# Fitting a helical minibinder to a single-stranded DNA-binding protein

A surface that mixes exposed aromatic rings with lysines and arginines poses an awkward chemical problem, because a partner must cover the nonpolar patches without burying the neighbouring charges uncompensated. The target here, a single-stranded DNA-binding protein from Eubacteriales, presented such a surface to a 68-residue minibinder with two helices. All structures and binding outcomes below were predicted by computation, and none was measured in an assay.

Target sequence: MLRGIAIGRLVADPQLREIKKNGLTYKVCEFRIACQQRKDDVDFIKITAWRGMGDFIFKHCVKGQKVAILGRLKIPPYDKEKGRSYEPYIVCSEFEFADSKKKEAKAAPPHEEPGPDDENLYKTLSEDDLVNSDKEEKQC

Starting binder sequence: GIPEHILQDMIEYYQDMQVDLVSLKRRLARAIRNGSSKKRIRRIRRRLMKLMIQMVIMRELIIAFQNQ

In the starting model, the binder's first helix lay against target W50, R72, K74 and Y89, while the second covered target I19, K21, L24 and Y26. Each round changed the incumbent, the best design so far, and was judged against it.

## Round 1: E12Q+I32K

E12Q+I32K ranked lower than the starting design. On the binder's first helix, E12 had formed salt bridges with target R72 and K74, and I32 had rested against target E127. The variant could not be placed reliably on the target. Neutralizing an acid held between two basic residues was a plausible cost, although I32K may have contributed.

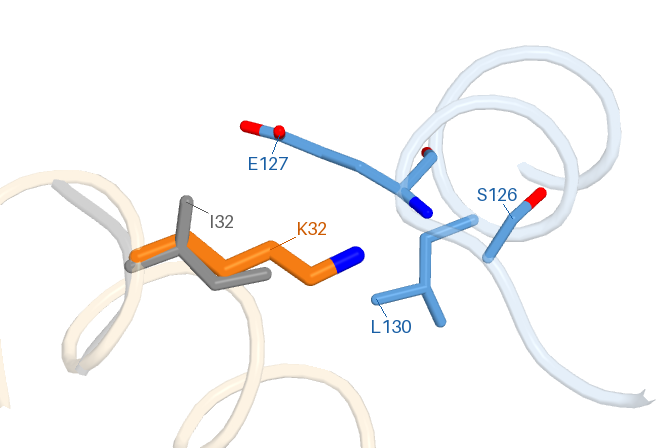
I32K, with the variant superposed on the earlier pose, showing the old side chain in gray, the new one in orange and target S126, E127 and L130 in blue. These views use one predicted model apiece and draw its polar contacts as dashes; some don't hold up in repeat predictions, and the text doesn't count them.

## Round 2: H5N+F65Y

Predicted affinity was far lower with H5N+F65Y. Binder H5, early in the first helix, had nestled among target P76, Y86 and Y89, while binder F65, late in the second, had covered target I19 and K21. No dependable complex emerged. Asparagine may have offered too little surface to the rings, or tyrosine's hydroxyl may have suited its site poorly.

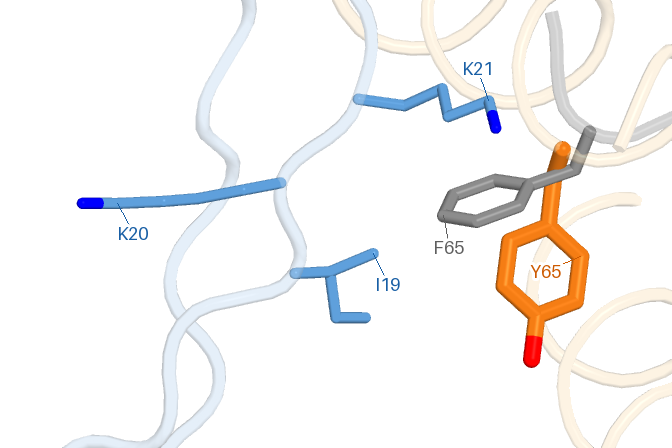
F65Y, superposed on the earlier pose, beside target I19, K20 and K21.

## Round 3: Y13W+M49H

The Y13W+M49H variant ranked far lower. Binder Y13 had reached from the first helix to target Y26 and W50, whereas M49 on the second helix had no persistent partner. The new binding geometry was uncertain, but the old one suggested that a larger ring could crowd the target's aromatic residues.

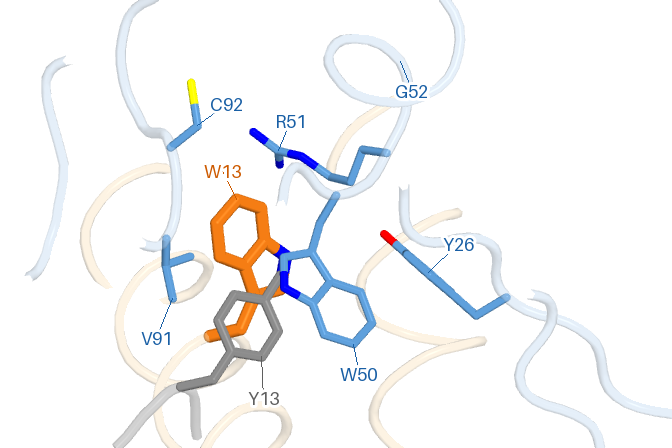
Y13W among target Y26, W50, R51 and G52.

## Round 4: H5G+I41Y

H5G+I41Y also gave much lower predicted affinity. Glycine removed the binder ring that had met target P76, Y86 and Y89, and its flexibility may have loosened the first helix. Binder I41, on the second helix, had made no lasting contact. Suspicion therefore fell again on position 5, though without a trustworthy model of the variant complex.

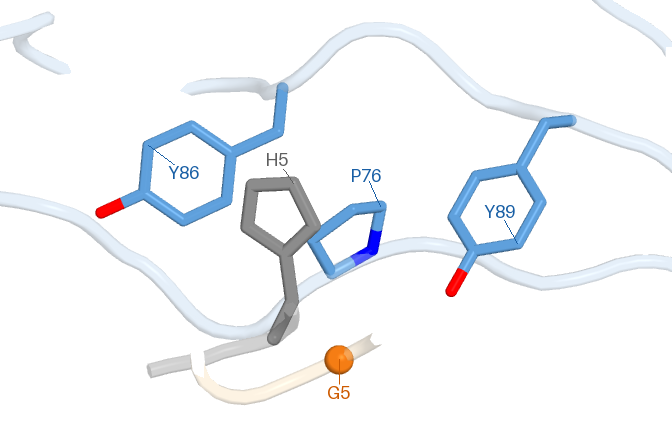
H5G beside target P76, Y86 and Y89.

## Round 5: M17F+R42F

With M17F+R42F, the design ranked lower, leaving the starting sequence as the incumbent. Binder M17, on the first helix, had only grazed target Y26, and R42, on the second, had no regular partner. A rigid ring might fit less readily than flexible methionine, but the variant's placement was unresolved and these sparse contacts explained little.

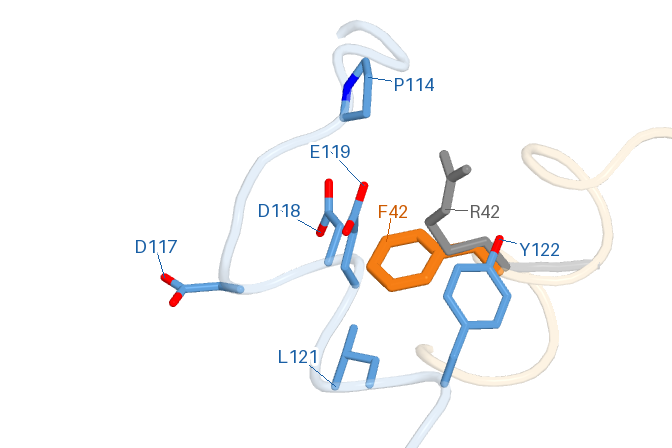
R42F, superposed on the earlier pose, near target D118, E119, L121 and Y122.

## Round 6: I6E+Y13E

Predicted affinity was far higher with I6E+Y13E, which became the incumbent. Both changes lay on the first helix. Binder I6 had merely brushed target R17, I19 and Y89, whereas E6 formed a salt bridge with R17. Binder E13 gave up the tyrosine's contact with target Y26, stayed against W50, and both touched and paired with R51.

The binder also shifted. Its M17 settled against target Y26 and R51, its D20 gained a salt bridge to R51, and its Q54 lost a hydrogen bond to Y26. Better charge complementarity was a likely benefit, as was relief of crowding at position 13, but the two changes were not tested apart.

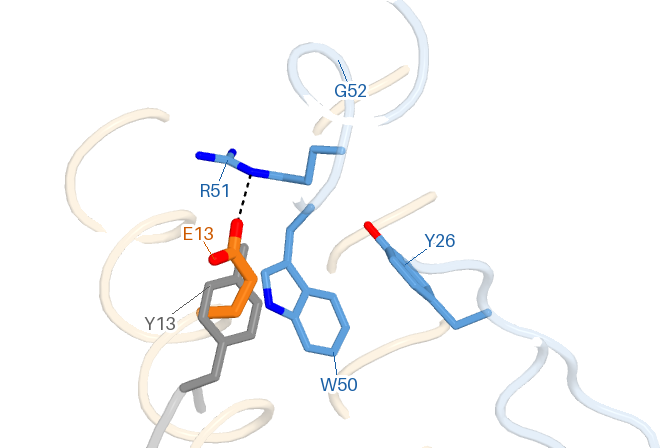
Y13E with target Y26, W50, R51 and G52.

## Round 7: Q54N+I57F

Q54N+I57F ranked below the new incumbent. On the binder's second helix, position 54 remained marginal, skimming target Y26 but no longer R51, and F57 failed to keep the isoleucine's contact with Y26. As the binder moved, its M17 left target Y26 and its E60 left target L24, suggesting poorer coverage of this patch.

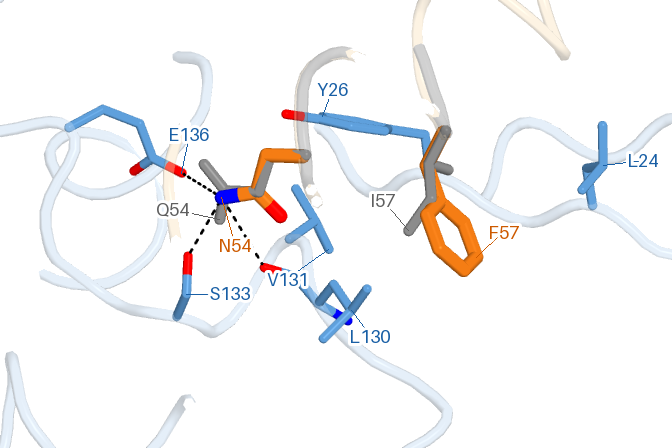
Q54N+I57F, with the old binder superposed on the new pose, near target L24, Y26, L130 and V131.

## Round 8: R26N+L61V

The pair R26N+L61V lowered predicted affinity. Binder R26, on the first helix, had lain against target D118 and E119, contacts that asparagine lost. Binder L61, on the second, had spanned target K21, L24 and Y26, but valine reached only L24. Binder M17 also lost target Y26 in the altered pose. Both replacements may simply have been too short.

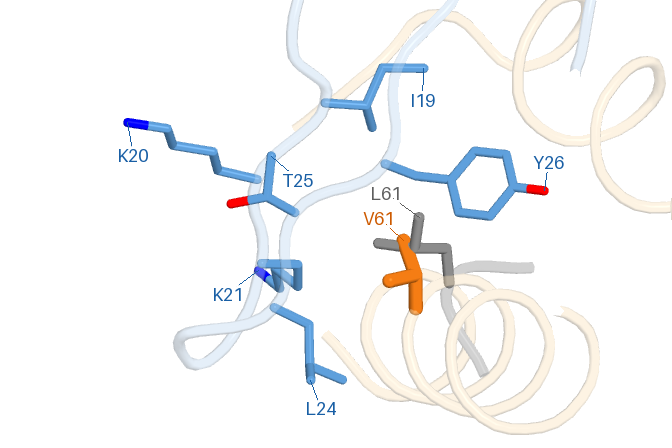
L61V beside target K21, L24 and Y26.

## Round 9: K25S+L48Y

K25S+L48Y left the ranking essentially unchanged and was not carried forward. On the first helix, serine lost the contact between binder K25 and target Y122, while position 48 on the second engaged nothing consistently in either form. Binder Q54 regained its hydrogen bond to target Y26 as the pose adjusted. These differences were either minor or offset one another.

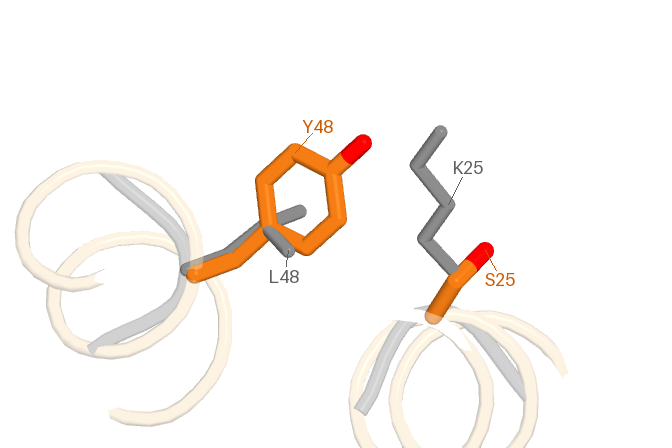
K25S+L48Y, with the old binder superposed on the new pose and no target residue near enough to draw.

## Round 10: D9Y+M10L

The design carrying D9Y+M10L ranked far lower. On the first helix, binder D9 had made a salt bridge to target K74 and a hydrogen bond to Y89, and binder M10 had fitted against target I19 and W50. No reliable arrangement was found for the variant. Tyrosine could not supply the charge, and branched leucine may not have matched methionine's reach.

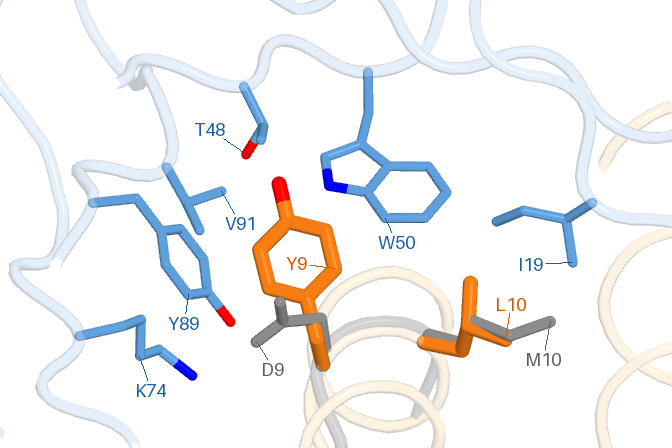
D9Y+M10L, superposed on the earlier pose, with target I19, W50, K74 and Y89.

## Round 11: L28P+L61V

Predicted affinity fell sharply with L28P+L61V. Proline lost the contact of binder L28 with target Y122, and V61 again reached only target L24. In the shifted complex, binder H5 gained a hydrogen bond to target Y89, but binder M17 and E60 lost target Y26 and L24, respectively. The steeper fall than in round 8 was consistent with proline disrupting the first helix.

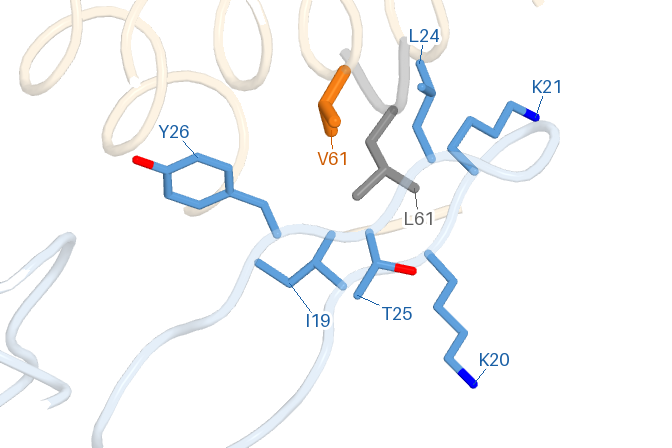
L61V with target I19, K21, L24 and Y26.

## Round 12: D16R+E60M

D16R+E60M ranked far below the incumbent. Binder D16, on the first helix, had lightly touched target R51, whereas arginine found no stable partner. On the second helix, position 60 exchanged target L24 for I5 and I7 as the binder moved. Repulsion near R51 could have displaced the binder, or methionine could have favored another nonpolar site.

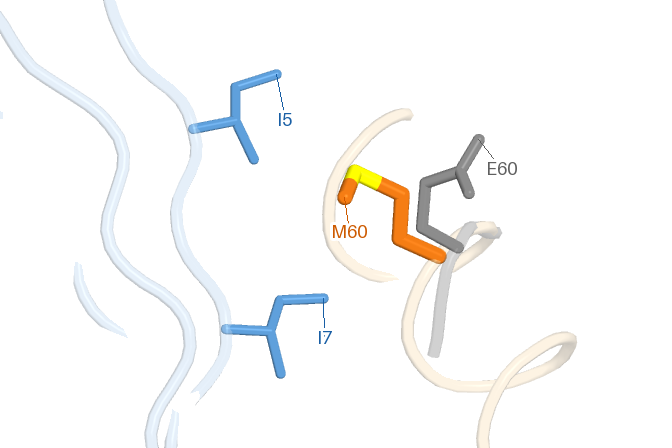
E60M, with the old binder superposed on the new pose, beside target I5 and I7.

## Round 13: A29M+L61Q

A29M+L61Q brought a large drop in predicted affinity. Binder A29, on the first helix, had touched target L121, and binder L61 had covered target K21, L24 and Y26. The variant's contacts could not be established. A polar amide probably suited the leucine's largely nonpolar seat poorly, although extra bulk at position 29 remained another possible cause.

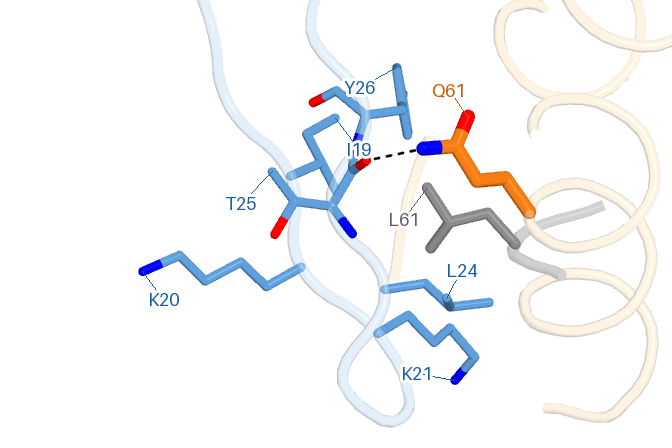
L61Q near target K21, L24 and Y26.

## Round 14: Q54V+F65S

The ranking was lower for Q54V+F65S, both on the second helix. Binder position 54 still only grazed target Y26, while S65 kept neither of the phenylalanine's contacts with target I19 and K21, and the pose changed. Loss of that nonpolar cover seemed the likelier explanation.

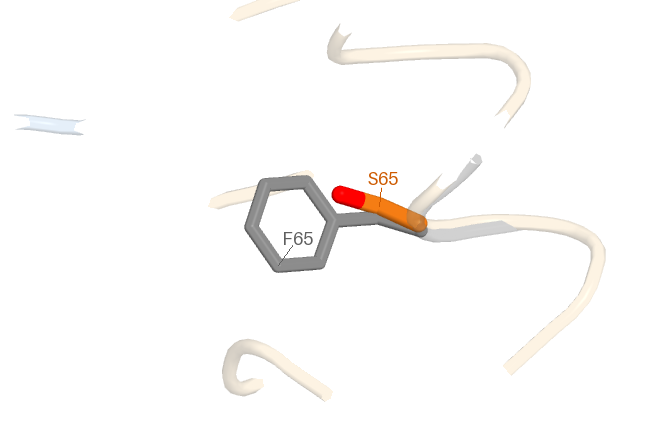
F65S, with the old binder superposed on the new pose and no target residue within drawing distance.

## Round 15: M10I+L61Y

For M10I+L61Y, predicted affinity was far lower. Binder M10 had contacted target I19 and W50, and binder L61 had occupied the adjoining patch at target K21, L24 and Y26. The variant had no well-defined placement. Since both replacements retained ample nonpolar surface, shape probably mattered at one or both positions.

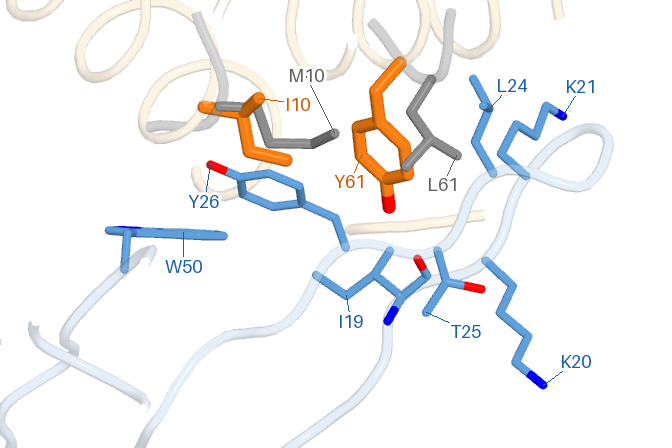
M10I+L61Y with target I19, K21, L24, Y26 and W50.

## Round 16: E4K+E13V

E4K+E13V ranked higher and became the incumbent. Near the start of the first helix, binder E4 had lacked a steady partner, whereas K4 just reached target E81. Binder V13 stayed against target W50 and R51 despite losing the salt bridge, and a shift brought binder D9 against W50.

An acid at position 13 was therefore dispensable in this setting. Valine may have suited the tryptophan ring and the arginine's aliphatic stem, or lysine may have improved the electrostatics near E81.

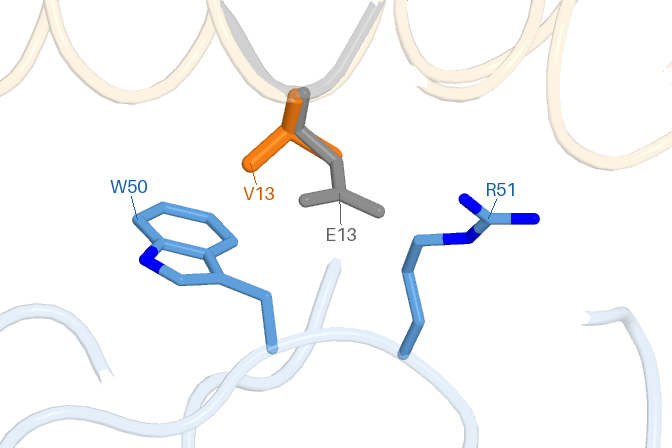
E13V, with the old binder superposed on the new pose, against target W50 and R51.

## Round 17: E12D+D20F

E12D+D20F, both on the first helix, ranked far lower and was discarded. Binder D12 preserved the salt bridges to target R72 and K74. Binder F20, however, traded the salt bridge with target R51 for glancing contacts with R51, E113 and L121. The binder moved, and its Q68 lost a hydrogen bond to target K21. With valine at position 13, removing D20 left R51 without a salt bridge from the binder, a plausible source of the loss.

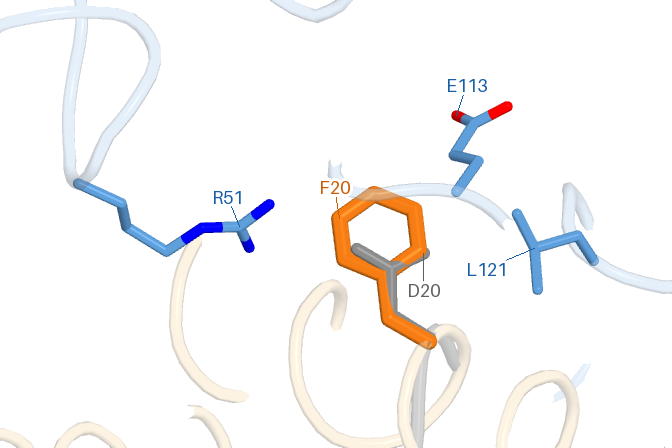
D20F, with the old binder superposed on the new pose, near target R51, E113 and L121.

## The resulting design: E4K+I6E+Y13V

The best design came from round 16 and retained I6E from round 6. Its predicted affinity was far higher than that of the starting binder, and its interface was modelled with confidence.

Final binder sequence: GIPKHELQDMIEVYQDMQVDLVSLKRRLARAIRNGSSKKRIRRIRRRLMKLMIQMVIMRELIIAFQNQ

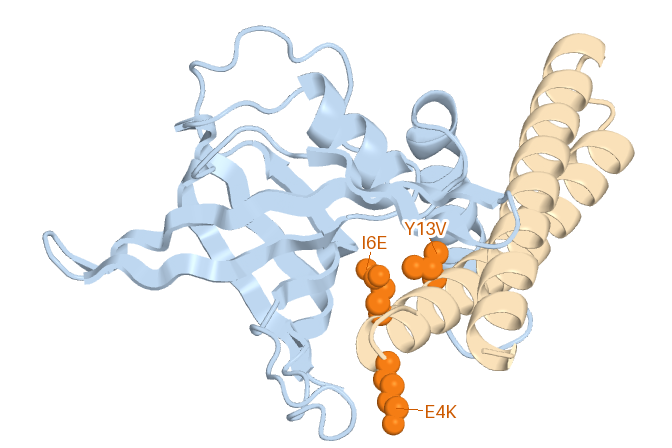
The final complex, with the target in pale blue, the binder in pale orange and the side chains of E4K+I6E+Y13V as orange spheres.

The predictions favored a first helix with acids placed opposite the target's basic residues: binder E6 at target R17 (despite the nearby like charge of target E30), D9 at K74 and Y89, E12 at R72 and K74, and D20 at R51. Among these acids, flexible binder M10 and M17 covered target I19, W50 and Y26. At position 13, designs with valine or glutamate outranked those with an aromatic ring, while the histidine ring was favored at position 5, beside target P76, Y86 and Y89.

On the second helix, the favored interface used binder M58, L61 and F65 to cover target I19, K21, L24, Y26 and W50, with binder Q68 hydrogen-bonding to K21. Every variant that replaced L61 ranked lower, whether the substitute was smaller, polar or aromatic. Because all changes came in pairs, these individual preferences remain inferences. Within that limit, the predictions argued against removing the acids at binder positions 9, 12 and 20, reshaping H5, M10, L61 or F65, placing positive charge beside target R51, and putting proline or glycine into the first helix.